User: The target is a copper-binding protein from Betaproteobacteria. What chemical problem does this site pose for a 64-residue minibinder?

Target: MKMHNILFLFLSTTLALSPASYAQEKVEEMSKGEIRKIDKATKKITIKHGEIKNLDMPGMTMVFQVKDPAMLDSVKPGDKVKFSAERSGGAIVVTDIQPDKQ

Starting binder: SSLLDELSEEELELFIEIMERTYKEAPGGSPEAIIKAAYKIMDEFEVPAELFFKFRRIIKELVN

Model: The site mixes greasy methionines, charged side chains and exposed strand backbone. A binder has to cover nonpolar surface while finding partners for any polar groups it takes out of water. Nothing here is measured: the structures and all effects on binding are a model's predictions. Each step is compared with the parent, the best design so far.

User: The first substitution is I35L, in the binder's second helix. I35 has no stable contact with the target.

Model: Predicted affinity is essentially unchanged, so the parent stays. Leucine also makes no lasting contact, which probably explains the indifference.

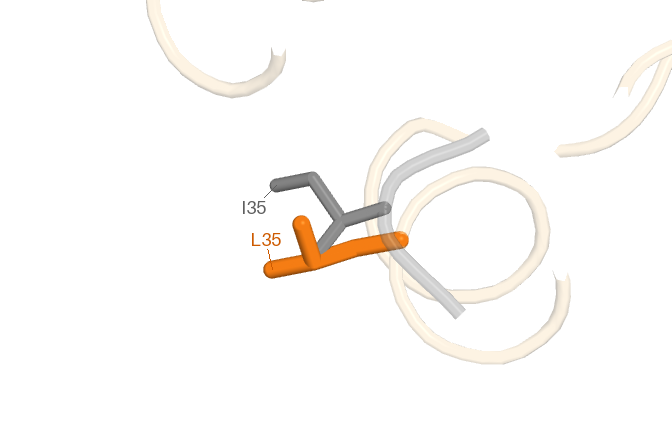
I35L, with the old side chain gray and the new one orange; target residues, blue in other close-ups, are too distant to appear. Here and below, any dashes link polar atoms that lie close in one sampled model; the text follows the consensus of the predictions, so the two can differ.

User: In the third helix, binder F52 lies against target M57, M60 and M62. What does F52K do?

Model: It is predicted to weaken binding, and the model finds no reliable placement for the binder. A charged lysine is probably a poor replacement for an aromatic ring among methionines.

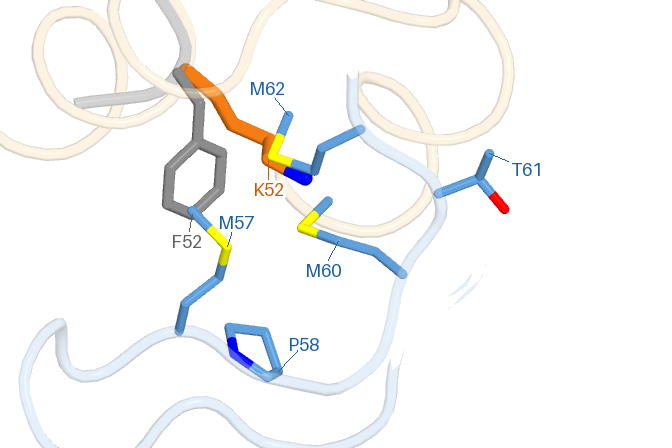
F52K, overlaid on the parent's pose, with target M57, M60 and M62.

User: Binder D43, in the second helix, touches target M60 and hydrogen-bonds to the T61 backbone. What about D43E?

Model: The predicted effect is neutral, and D43 stays. Glutamate keeps those contacts and adds packing and a hydrogen bond with T61, while binder E50 reaches target G90. Binder A49 loses its backbone bond to target V63, perhaps cancelling the additions.

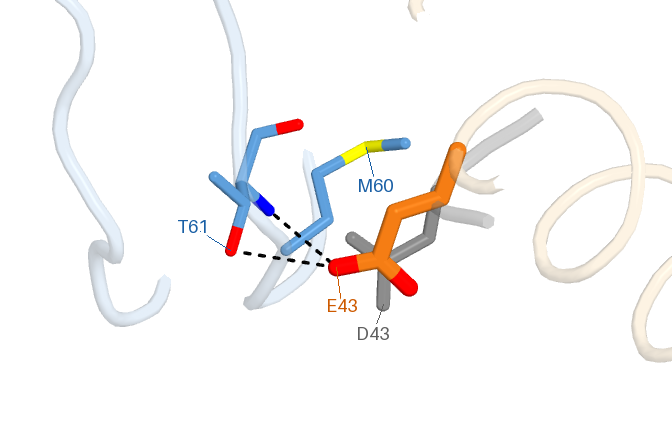
D43E beside target M60 and T61.

User: And D43A, at the same contact with M60 and T61?

Model: That is a predicted loss, with no dependable bound structure. Alanine's side chain cannot hydrogen-bond to the target backbone, a likely cause.

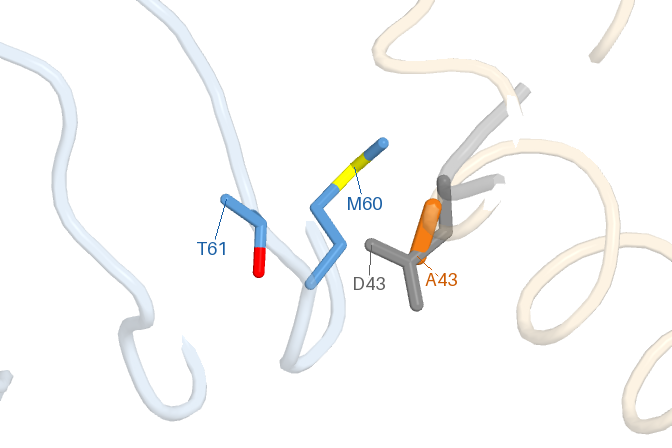
D43A beside target M60 and T61.

User: What if that aspartate becomes leucine, D43L?

Model: Predicted affinity is lower, and the binding geometry is uncertain. Extra nonpolar surface near target M60 apparently cannot replace the polar contact.

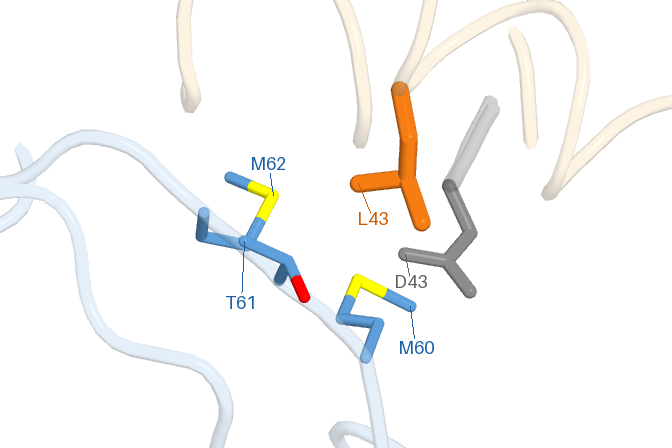
D43L with target M60, T61 and M62.

User: P48, in a binder loop, only grazes target M62 and V63. How does P48E fare?

Model: It brings a large predicted gain and becomes the parent. E48 rests against target K44 and V63 and forms a salt bridge with K44, while binder V47 gains a backbone hydrogen bond to V63. Either the charge pair or release from proline's rigid ring could be responsible.

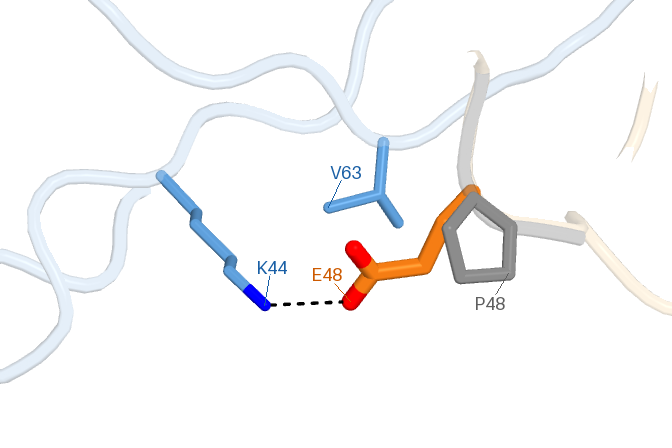
P48E with target K44 and V63.

User: Binder R56, in the third helix, makes a salt bridge with target D56 and hydrogen-bonds to its backbone. What follows from R56Y?

Model: The variant is less likely to bind, by the model. Tyrosine holds no steady contact, presumably because it lacks arginine's charge and flexible reach.

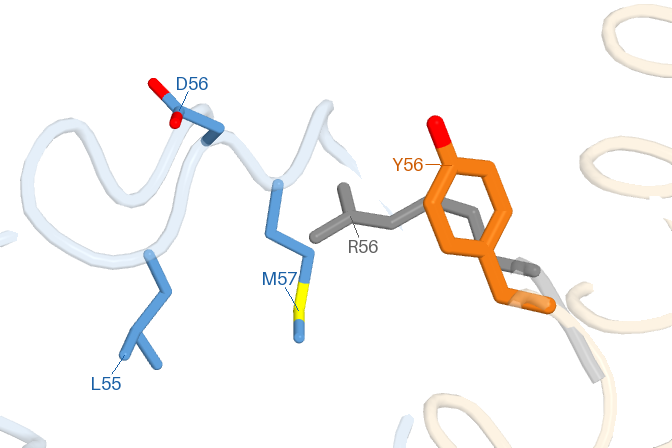
R56Y near target L55, D56 and M57.

User: Binder E48 touches target V63 and pairs with K44. What does E48Q change?

Model: Predicted binding is about level, so E48 stays. Glutamine hydrogen-bonds to K44 and still touches V63, and binder F52 picks up target P58. The salt bridge itself seems dispensable.

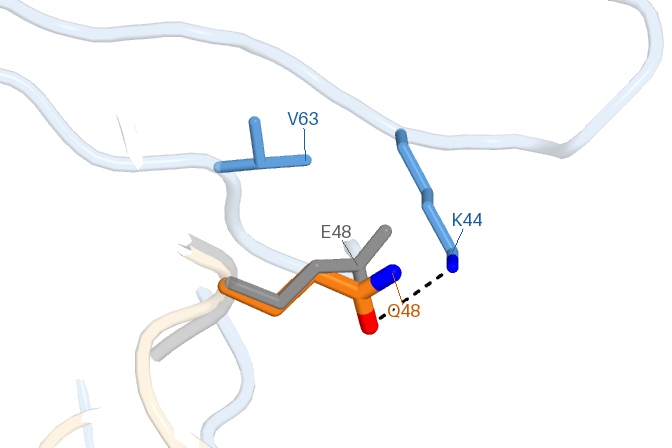
E48Q with target K44 and V63.

User: Binder A49, in the third helix, sits against target F64 and I92 and bonds backbone to backbone with V63. What about A49E?

Model: The predicted effect is strongly negative, and no trustworthy pose emerges. Glutamate probably forces both bulk and charge into a tight nonpolar space.

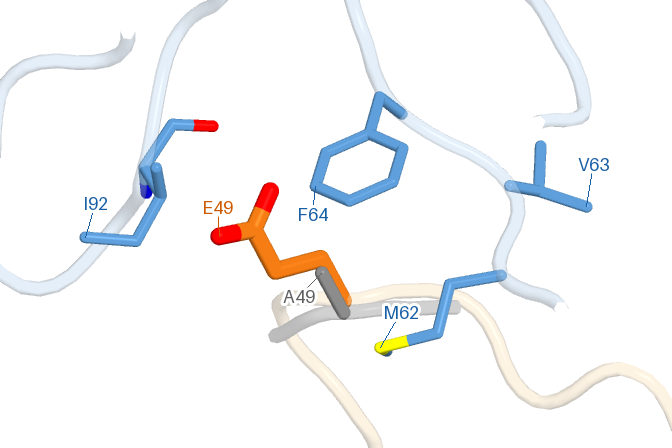
A49E among target M62, V63, F64 and I92.

User: E48R reverses the binder charge beside target K44 and V63. What happens?

Model: Predicted affinity hardly moves, and the parent is retained. Arginine touches V63 but not K44, while binder A49 and F52 gain contact with target M62 and P58, respectively. Since acidic, neutral and basic residues fare alike, the gain from P48E probably owes more to removing proline than to charge.

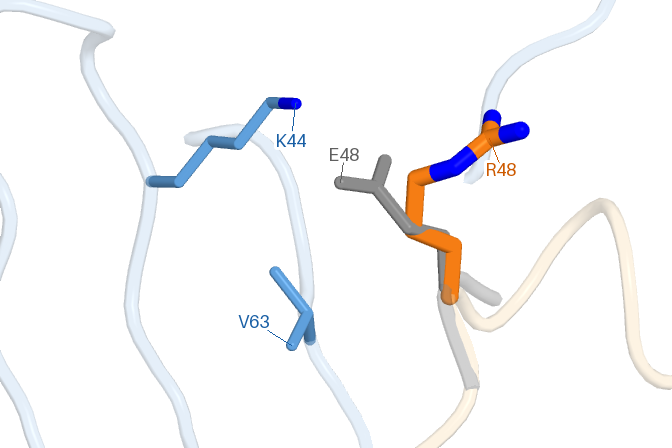
E48R with target K44 and V63.

User: In the third helix, binder E50 hydrogen-bonds to target Q65 and touches A91. What does E50F do?

Model: It makes no clear predicted difference and is not kept. The ring only brushes target G90, A91 and I92. Binder E46 gains a salt bridge with target R36, and binder F52 meets target P58, which may offset the lost hydrogen bond.

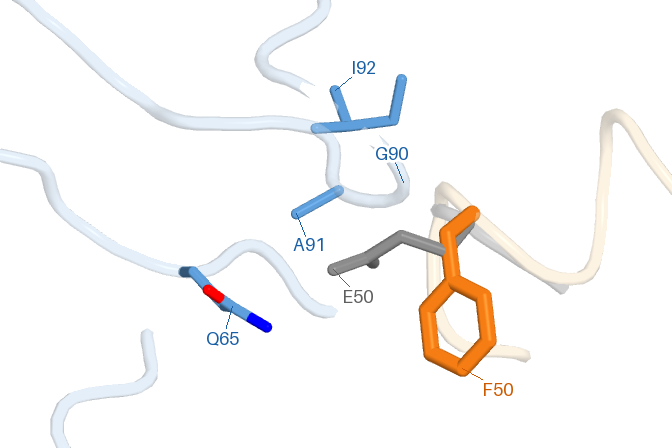
E50F near target Q65, G90, A91 and I92.

User: How about A49L, where the binder's alanine meets target V63, F64 and I92?

Model: The predicted loss is large, leaving no convincing bound arrangement. Leucine is nonpolar like its surroundings, so size is the likely problem.

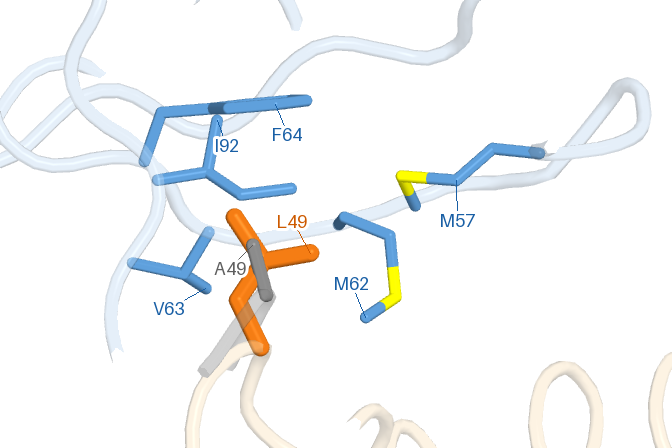
A49L among target M57, M62, V63, F64 and I92.

User: Binder loop residue E46 forms a salt bridge with target K37 and leans on T61. What about E46M?

Model: This substitution is predicted to weaken binding. Methionine still touches T61, but the salt bridge goes, as does the backbone bond from binder V47 to target V63. The charge pair may help hold the loop against the strand.

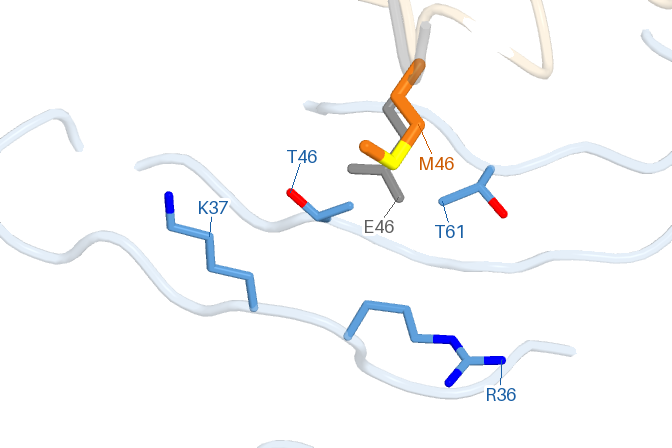
E46M with target R36, K37, T46 and T61.

User: Binder D43 still contacts target M60 and the T61 backbone. What does D43T do?

Model: Predicted affinity is much lower. Threonine touches T61 but loses the hydrogen bond and the M60 contact, and binder V47 loses its bond to target V63. Branching close to the helix backbone may keep its hydroxyl from a useful orientation.

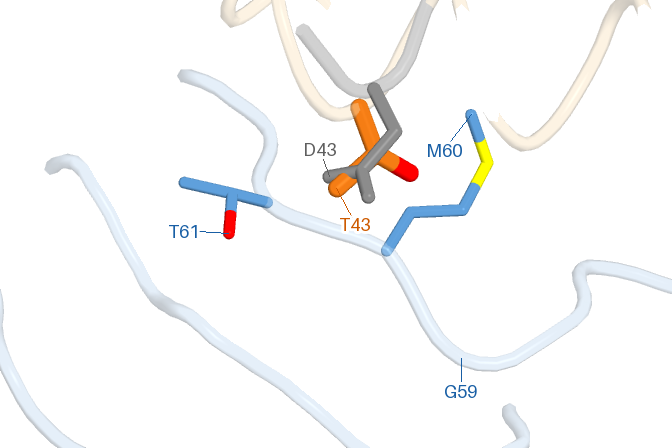
D43T beside target G59, M60 and T61.

User: And A49W, at the binder's contact with target V63, F64 and I92?

Model: By the model, it is far less likely to bind, and its placement is unresolved. As with glutamate and leucine, there seems to be no room for the larger side chain.

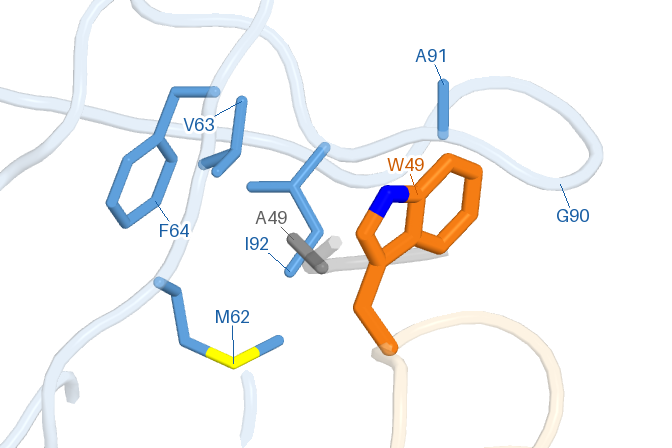
A49W among target M62, V63, F64 and I92.

User: R56W replaces the binder arginine paired with target D56. What is the result?

Model: The predicted effect is negative. Like tyrosine, tryptophan finds no lasting contact, suggesting that aromatic bulk cannot stand in for the charge pair.

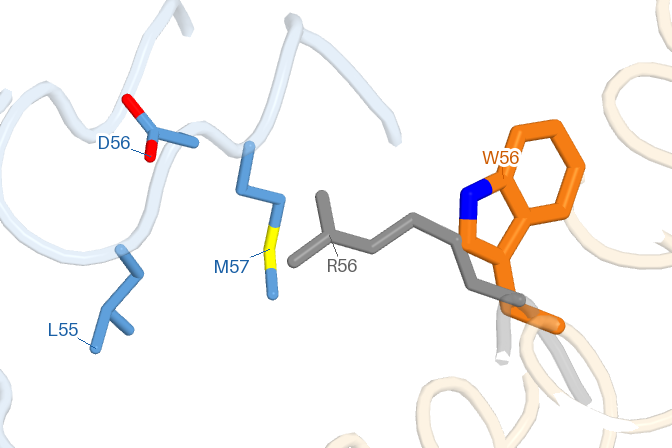
R56W near target L55, D56 and M57.

User: Binder A33, in the second helix, has no persistent target contact. What about A33K?

Model: Predicted binding is much the same, so A33 stays. The lysine also fails to engage the target, so its charge probably matters little.

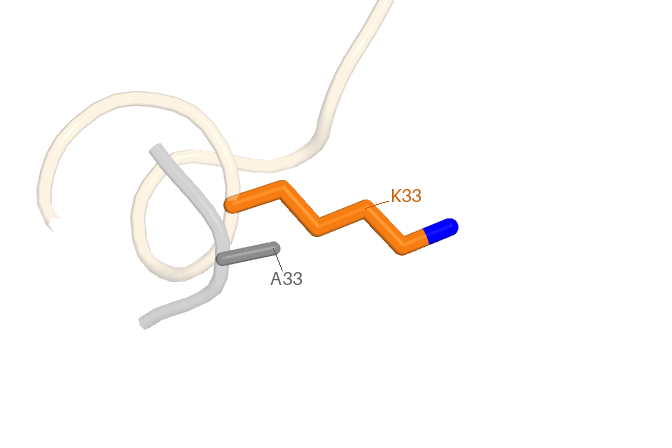
A33K, with no target residue near enough to draw.

User: What does D43S do where the binder's aspartate meets target M60 and the T61 backbone?

Model: It is predicted to strengthen binding and joins P48E in the parent. Serine keeps both contacts, while binder E46 gains packing on target T46, and binder V47 on target M62. A small, unbranched hydrogen-bonding group may let the loop settle closer. That would fit the other variants: glutamate bonds but is longer, alanine and leucine cannot bond, and branched threonine does not.

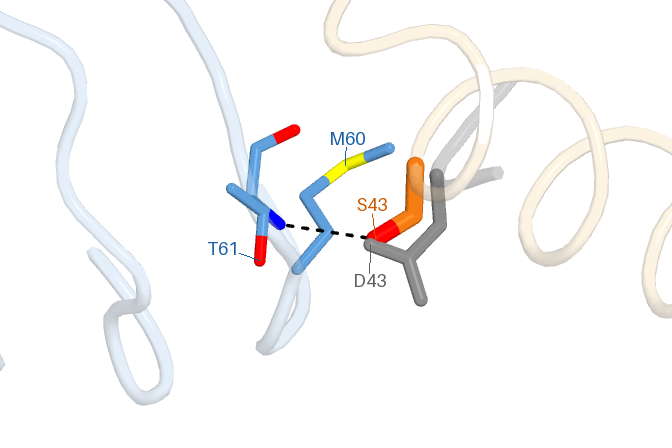
D43S beside target M60 and T61.

User: Binder F45, in the second helix, makes no regular contact with the target. How does F45K fare?

Model: The predicted effect is negligible, and F45 stays. Lysine makes no steady contact either, and binder V47 loses its packing on target M62, so that contact alone probably does not explain the previous step.

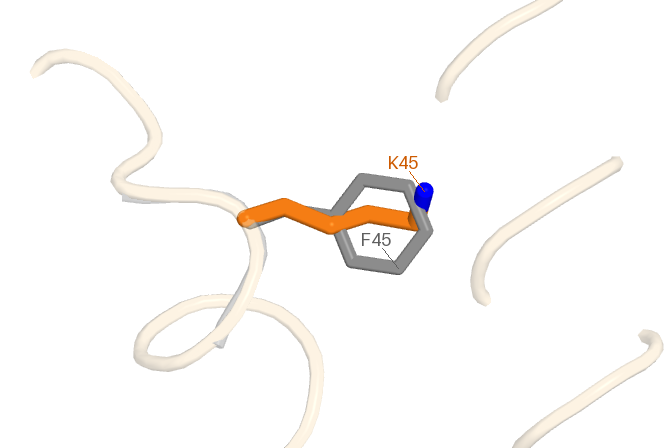
F45K, with no target residue within drawing range.

User: Which design is best overall?

Model: The one carrying P48E and D43S. It shows a large predicted gain over the start, and its interface is modelled with confidence.

Final binder: SSLLDELSEEELELFIEIMERTYKEAPGGSPEAIIKAAYKIMSEFEVEAELFFKFRRIIKELVN

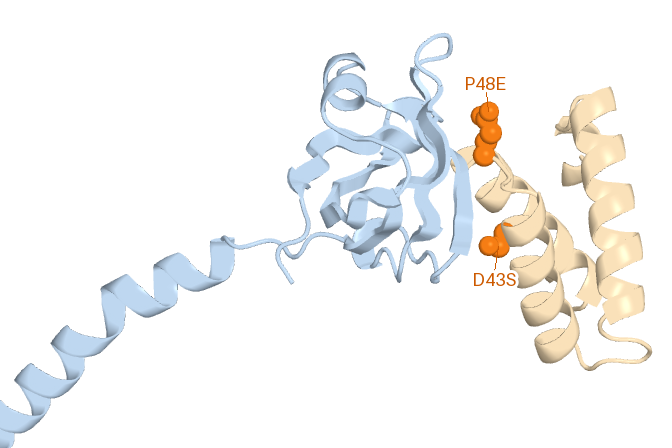
The final complex, with the target pale blue, the binder pale orange, and the side chains from D43S and P48E as orange spheres.

User: What does this target want from a binder?

Model: The predictions favor aromatic cover for the nonpolar patch: binder F52 on target M57, M60 and M62, binder F53 on target L55, M57, R87 and I92, and binder Y39 on target P58. Of these, only F52 is probed by a substitution, and lysine is disfavored there.

Along the target strand, they favor serine at binder position 43, bonded to the T61 backbone, and a tiny alanine at 49, whose backbone joins that of binder V47 in bonding to target V63. Binder position 48 accepts glutamate, glutamine or arginine. At the edges, they favor complementary charges: binder E46 with target K37, and binder R56 with target D56.

For predicted affinity, the binder should avoid proline at 48, larger residues at 49, nonpolar or branched residues at 43, methionine at 46 and aromatics at 56.